The target is an archaeal Roadblock/LAMTOR2 domain-containing protein.

Target sequence: MWVTIAQQKLRSLMEDVMIGCGRWIEAIIIVSKDGSPMAYSANIDLEPDYVAAATSSIAGVTSSVLELLDSRGFDGIDIRLKEDRYLLLRSYESHYVVALTKPTPQLRFVNLALDACLSSGNEDV

Starting nanobody sequence: ELQLVESGGGLVQAGGSLTVSCAASGDTFGIPAMGWSRQAPGKERELVAEILGTSITYYADTVKGRFTISRDNAKNTLYLQMNSLKPEDTAMYYCAANYYRDGIYYDHWGQGTQVTVSG

Modelled complex:
Amino acid sequence: MWVTIAQQKLRSLMEDVMIGCGRWIEAIIIVSKDGSPMAYSANIDLEPDYVAAATSSIAGVTSSVLELLDSRGFDGIDIRLKEDRYLLLRSYESHYVVALTKPTPQLRFVNLALDACLSSGNEDV
Amino acid sequence: ELQLVESGGGLVQAGGSLTVSCAASGDTFGIPAMGWSRQAPGKERELVAEILGTSITYYADTVKGRFTISRDNAKNTLYLQMNSLKPEDTAMYYCAANYYRDGIYYDHWGQGTQVTVSG
Repeated sequence: MWVTIAQQKLRSLMEDVMIGCGRWIEAIIIVSKDGSPMAYSANIDLEPDYVAAATSSIAGVTSSVLELLDSRGFDGIDIRLKEDRYLLLRSYESHYVVALTKPTPQLRFVNLALDACLSSGNEDV
Repeated sequence: ELQLVESGGGLVQAGGSLTVSCAASGDTFGIPAMGWSRQAPGKERELVAEILGTSITYYADTVKGRFTISRDNAKNTLYLQMNSLKPEDTAMYYCAANYYRDGIYYDHWGQGTQVTVSG
């Protein structure tokens, strides 16, 4: 079974994210909006299919709440966790990116990694 | 301790090209992010480009499409290739690195290399 060129590019990106941001990122995952995991990297055990489904549920509930408040769409969701950690979700076109940070992260560099993951998910999935 | 030394600056005509380099020495293991800033006379220092790992890059709008940041981790060297140079690019160019975990974006800086673009 062969891995596509697009899948290999996403795996290489995930590795580079952890080289650059591994001191701030516990886990990062790219999820198609149809609920499928596309790529991930993590210092923890995770179930990518479950995280992908949960991501879609969070996005859906957020959209429903916004609709009830007469608002439209969102570009991201930031959840501040205990110990100065964050769960960060970003939405762009056909996919989401979700990151769980370590304590006291450098959010500027984490956001650079999220942006790179968003861009790559669009180009060759 | 980590030390950063820039080189490669000089005088170049508008429309020309120049590469500046930054050699990292000392305790260089595992530097996650590096970047270039510049300061023109009478102006505040501005971020020009950043690289996270080896492939995740950011560019200021004023240099997008003209400048390329790259990094050779085996040589502990950061590069900035500058093409289509304009007089407005005249500045002291500083290399920066994020080395410590204490919340400071860039905690190590070089002394700079001067780039002068004549029109």

Every structure and outcome here comes from computation, and none has been measured in an experiment.

Mutant 1. How does the starting nanobody respond to T54S and I56E in CDR2, together with Y99A in CDR3?

Result: Computed binding goes down, and the start remains the incumbent, meaning the best design so far. Neither molecule can be placed reliably on the target, so contacts cannot explain the loss or assign it to one substitution.

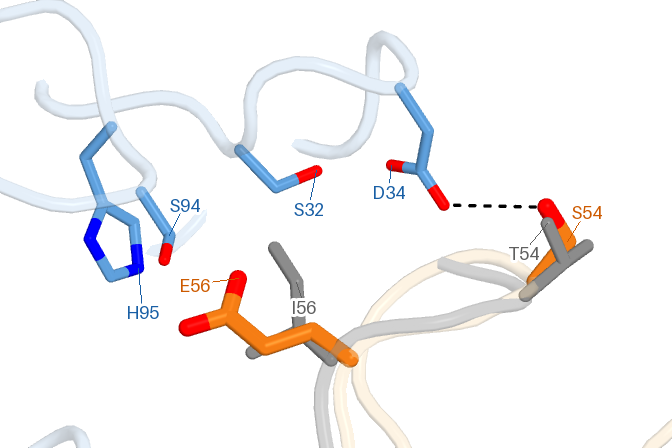
Binder substitutions I56E and T54S are overlaid near target S32, D34, S94 and H95, with old side chains gray, new ones orange and target residues blue. The close-ups each come from a single predicted structure, whose polar contacts are dashed; the text follows the consensus of the predictions, so the two can differ.

Mutant 2. What happens when the binder's CDR3 takes N98K, Y99R and I104S?

Result: This mutant is predicted to bind worse than the start. It adds two positive charges while giving up an aromatic ring and a hydrophobic side chain, but without a dependable model of the complex, it is unclear which change matters.

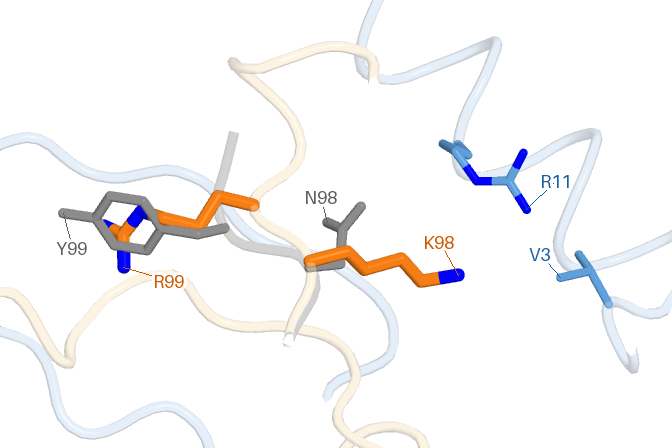
An overlay shows binder N98K and Y99R with target V3 and R11.

Mutant 3. What does P32Y, in the binder's CDR1, do on its own?

Result: Predicted affinity decreases. Tyrosine is much larger than proline and leaves the backbone freer to move. Either property could be responsible, since the binder's placement is uncertain both before and after.

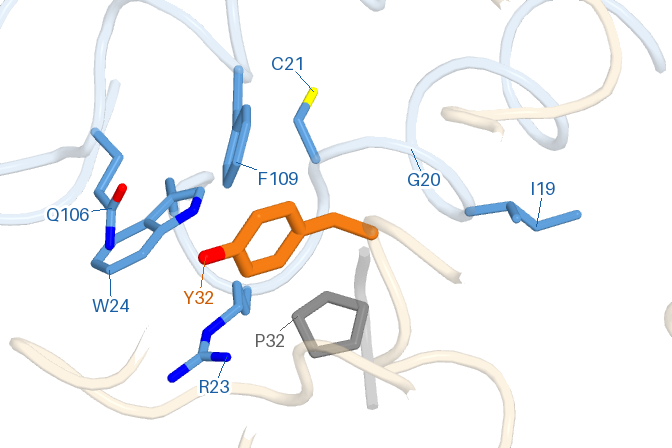
Binder P32Y is shown with target G20, R23, W24 and F109.

Mutant 4. How does the binder fare with L52A in CDR2 plus Y100M and Y105R in CDR3?

Result: The combination is a predicted loss. It shortens a hydrophobic side chain, removes two aromatic rings and adds a positive charge. No trustworthy binding geometry emerges to help separate these effects.

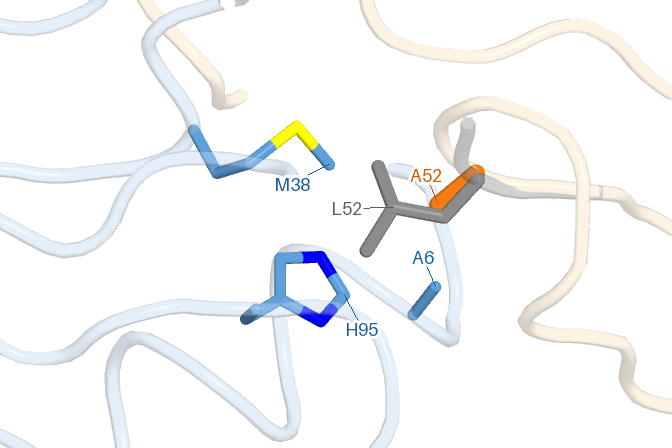
An overlay shows binder L52A with target A6, M38 and H95.

Mutant 5. What follows from R101L, G103H and Y105R, all in the binder's CDR3?

Result: Predicted affinity is lower than for the start. In effect, a positive charge moves along the loop and a flexible glycine acquires a ring-bearing side chain. The modelled complex is too uncertain to suggest a cause.

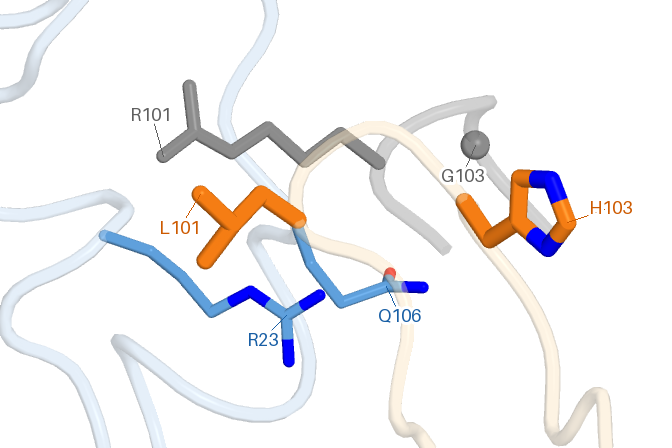
Binder R101L and G103H appear with target R23 and Q106.

Mutant 6. What is the effect of L52F alone in the binder's CDR2?

Result: Computed binding goes down. Phenylalanine keeps the position hydrophobic while making it bulkier, so extra nonpolar surface here appears not to help. There are no reliable contacts to show why.

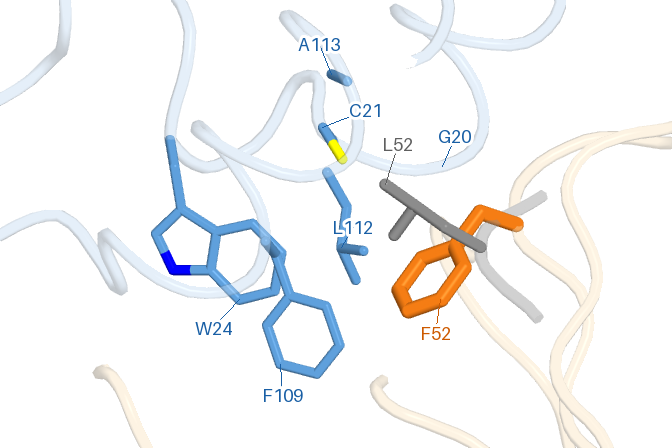
Binder L52F is drawn among target G20, C21, W24, F109, L112 and A113.

Mutant 7. And what about L52T at the same binder position?

Result: This is also a predicted loss, and the start is still the incumbent. A smaller, more polar residue falls short of leucine, just as the larger aromatic one does. How the binder sits on the target remains unresolved.

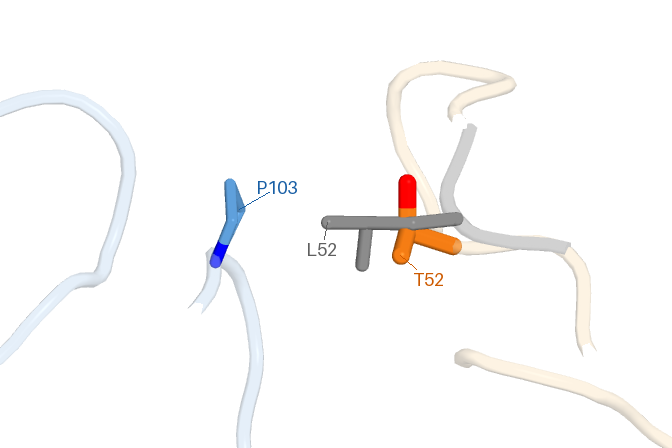
An overlay shows binder L52T with target P103.

Mutant 8. What does Y105P do in the binder's CDR3?

Result: Predicted affinity increases, and this mutant becomes the incumbent. The Y105 design has no well-defined position on the target, whereas this one does, with binder P105 resting against target Q106, R108 and F109, where a loop leads into a helix.

Proline offers a compact nonpolar ring and restricts the backbone, so it may hold CDR3 in a shape that fits this surface. Simply removing the tyrosine may not be enough: both mutants containing Y105R are predicted losses, although each carries other substitutions too.

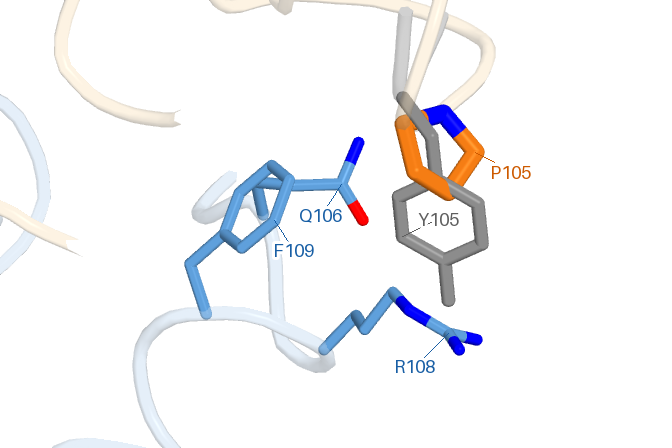
Binder Y105P is shown with target Q106, R108 and F109.

Mutant 9. With P105 carried forward, how does the binder respond to S55K in CDR2 and N98R and I104G in CDR3?

Result: Computed binding goes down sharply. In the incumbent, binder S55 hydrogen-bonds to target D16, partly through the backbone. Binder N98 lies against target W24 and F109, and binder I104 just grazes target Q106. The mutant can no longer be placed with confidence.

A lysine near an aspartate might look attractive, but its long side chain may be unable to reproduce serine's close hydrogen bonding. Arginine may likewise be too large for the space beside the aromatic rings. Neither idea is tested separately.

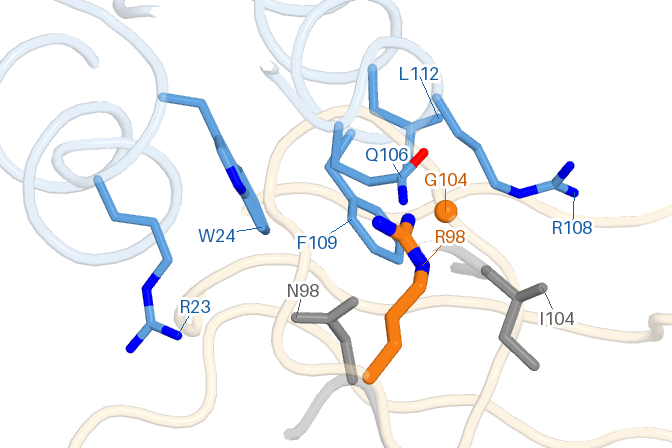
An overlay shows binder N98R and I104G with target R23, W24, Q106 and F109.

Mutant 10. What comes of Y106E in the binder's CDR3?

Result: There is a large predicted loss. Binder Y106 contacts target F109 in the incumbent, and with glutamate in its place no convincing complex forms. The likely reason is that a ring suited to a hydrophobic neighbor gives way to a charged group that is costly to remove from water.

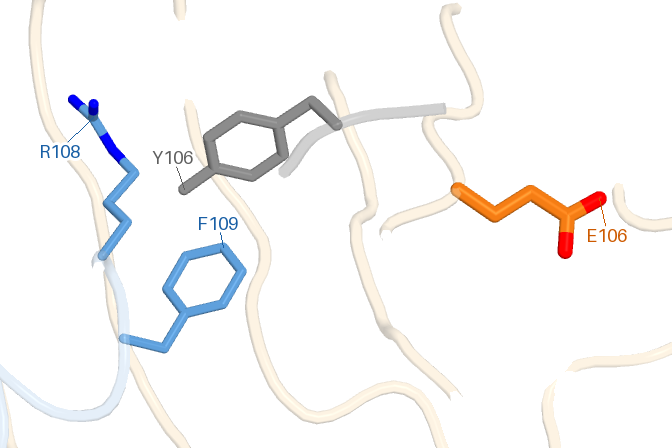
An overlay shows binder Y106E with target R108 and F109.

Mutant 11. How does G53H in CDR2 affect the binder?

Result: The mutant is predicted to bind far worse. Binder G53 makes only glancing contact with D16 and G20 on a target helix, and the histidine version has no settled binding position. Light contact need not mean spare room. Glycine facing glycine lets two backbones approach closely, and a histidine ring would plausibly force them apart.

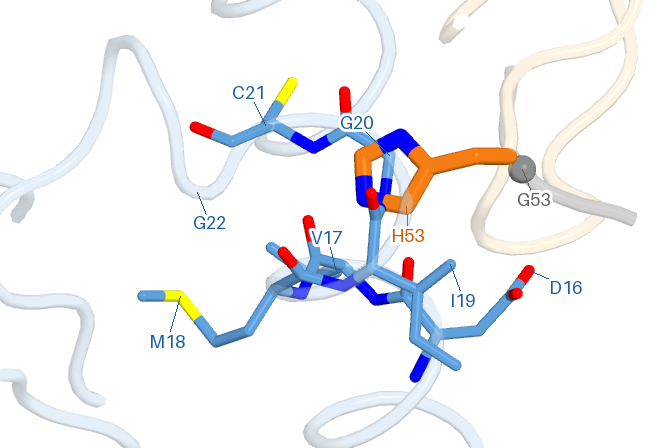
An overlay shows binder G53H with the target stretch from D16 to G22.

Mutant 12. What happens with Y58N in the binder's CDR2?

Result: Computed binding goes up, and N58 joins P105 in the new incumbent. Both tyrosine and asparagine sit against target L112, so the contacts do not explain the gain. The smaller side chain may be easier to accommodate, and the aromatic ring is evidently unnecessary for keeping this contact in the model.

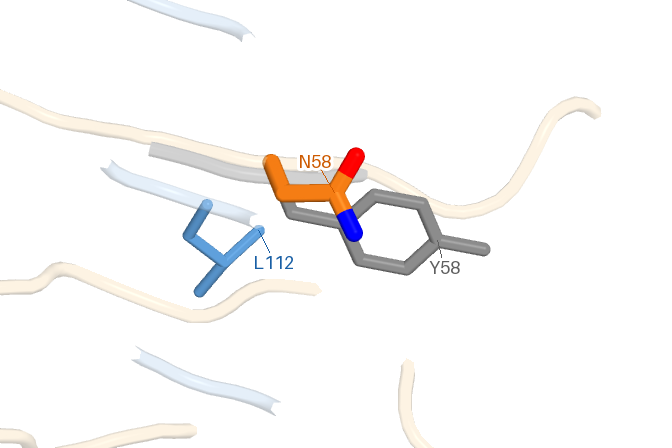
Binder Y58N is drawn beside target L112.

Mutant 13. How does this binder fare with P32S in CDR1 and R101Y and P105Q in CDR3?

Result: Predicted affinity is far lower, and the binding geometry becomes uncertain. In the incumbent, binder P32 nestles against target G20, R23 and W24, while binder P105 meets target Q106, R108 and F109. Binder R101 touches target R23, bringing two positive charges close together.

Replacing R101 should ease that repulsion, but losing both prolines may cost much more in packing and loop rigidity. That reading agrees with mutants 3 and 8, though the three substitutions cannot be disentangled here.

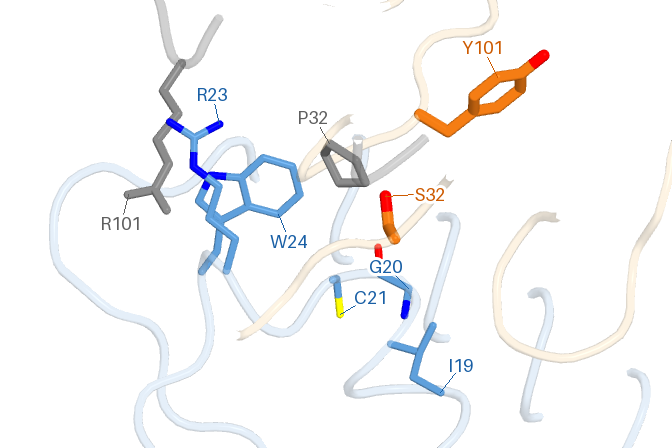
Binder P32S and R101Y appear with target I19, G20, C21, R23 and W24.

Mutant 14. What does T54S do by itself in the binder's CDR2?

Result: Predicted affinity is essentially unchanged, so the incumbent keeps T54. Serine preserves threonine's hydrogen bonding to target D16, including the backbone interaction. The two residues share a hydroxyl group, and threonine's extra methyl appears to contribute little.

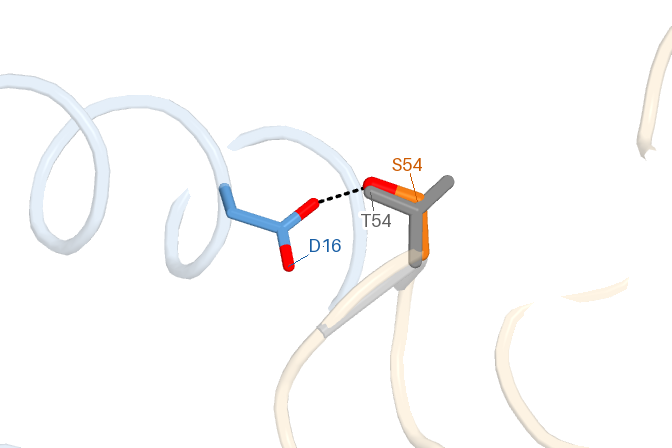
Binder T54S is shown beside target D16.

Mutant 15. What follows when the binder combines P32Y in CDR1 with L52V and T54S in CDR2?

Result: Predicted affinity decreases steeply. The incumbent sets binder P32 against target G20, R23 and W24, and binder L52 against target G20, C21, F109 and A113, while binder T54 hydrogen-bonds to target D16. The mutant has no reliable arrangement to compare with these.

T54S is neutral alone, whereas P32Y alone is a predicted loss in the starting design. A bulky tyrosine crowding the proline's site is therefore a reasonable suspect, although a contribution from L52V cannot be excluded.

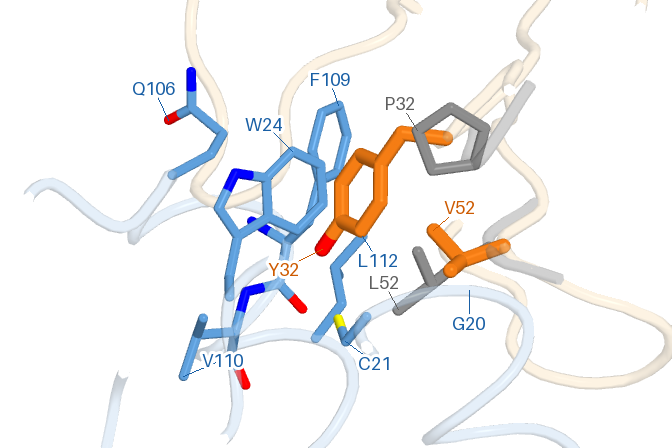
An overlay shows binder L52V and P32Y with target G20, C21, W24, F109 and L112.

Mutant 16. What is the effect of A33W in the binder's CDR1?

Result: The substitution brings a large predicted loss. The methyl group of binder A33 rests on target F109, and with tryptophan there the binder loses its defined placement. If alanine already reaches the target's ring, there is probably too little room for an indole.

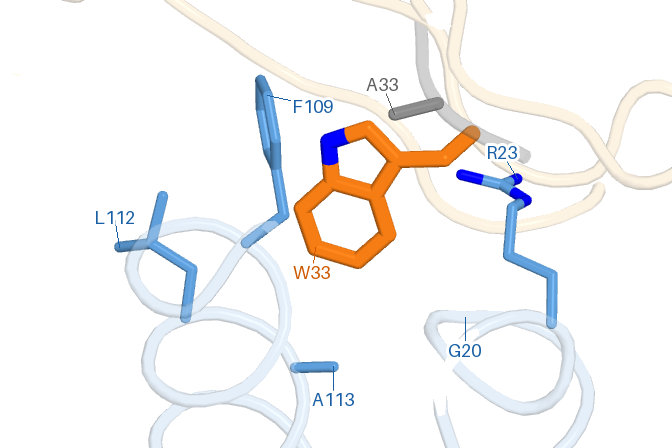
Binder A33W is drawn with target G20, R23, F109, L112 and A113.

Mutant 17. How does the binder respond to L52V in CDR2 together with R101S and G103D in CDR3?

Result: The mutant is predicted to bind better and becomes the incumbent. Binder V52 keeps leucine's contacts with target G20 and F109, gives up C21 and A113, and picks up L112. Binder S101 only brushes target W24 and Q106, and the positive charge that R101 holds beside target R23 is gone. Binder D103 barely reaches target Q106, losing the backbone hydrogen bond made by G103.

Neighboring residues adjust as well. Binder I56 gains contact with target A113, and binder Y100 now lies against target R23 and forms a backbone hydrogen bond to it. Relief of charge repulsion may let CDR3 settle around that arginine, but no single substitution can take the credit. L52V also occurs in mutant 15, so its own effect remains open.

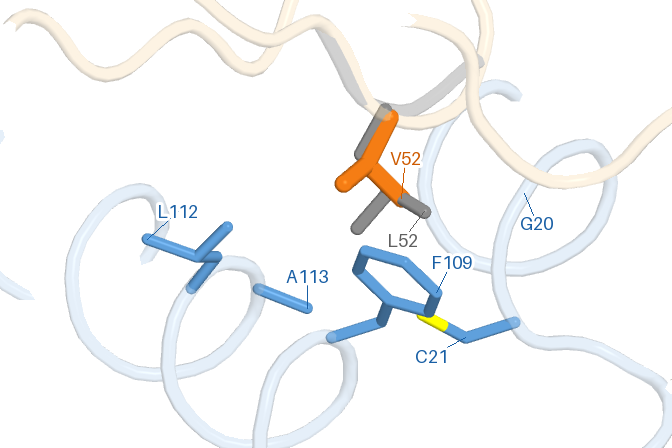
Binder L52V is shown with target G20, C21, F109, L112 and A113.

The best design overall is mutant 17, which differs from the start by L52V, Y58N, R101S, G103D and Y105P. Its predicted affinity is far higher than that of the start, and its interface is modelled with moderate confidence.

Final nanobody sequence: ELQLVESGGGLVQAGGSLTVSCAASGDTFGIPAMGWSRQAPGKERELVAEIVGTSITNYADTVKGRFTISRDNAKNTLYLQMNSLKPEDTAMYYCAANYYSDDIPYDHWGQGTQVTVSG

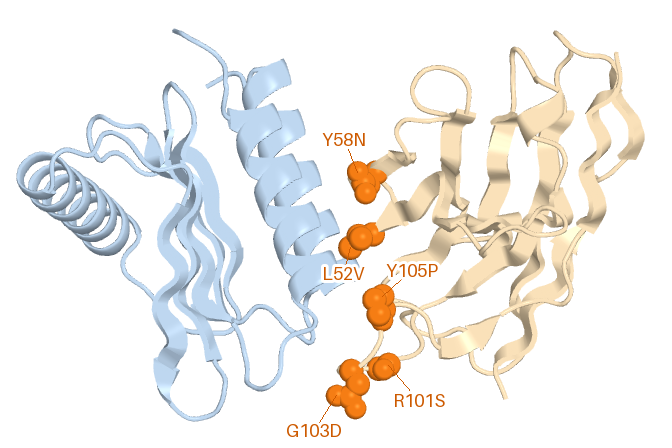
The whole final complex shows the target in pale blue and the binder in pale orange, with side chains that differ from the start as orange spheres.

Against this target, the predictions favor a binder that covers the hydrophobic helical surface around target F109 and L112, largely with compact side chains. Binder A33, V52, N98, P105 and Y106 surround target F109, and binder P32 and N98 meet target W24. Single substitutions support proline at binder positions 32 and 105, small residues at 33 and 53, tyrosine over glutamate at 106, and asparagine over tyrosine at 58. A medium-sized aliphatic residue appears to suit binder position 52. The same chemistry fits binder I56, which reaches target L13, V17, L112, A113 and A116, though it is never varied alone.

Around that surface, the models favor polar partners. Small hydroxyl-bearing residues at binder positions 54 and 55 serve target D16, with threonine and serine about equally suitable at 54. Binder E50 and D102 form salt bridges with target R108 and R23, respectively, and D102 also hydrogen-bonds to target W24, T104 and Q106. The case for these two acids rests on the modelled structure alone.

The predictions argue against bulky rings at binder positions 32, 33, 52 and 53, against threonine at 52, and against a negative charge at 106. More tentatively, they favor keeping positive charge away from target R23.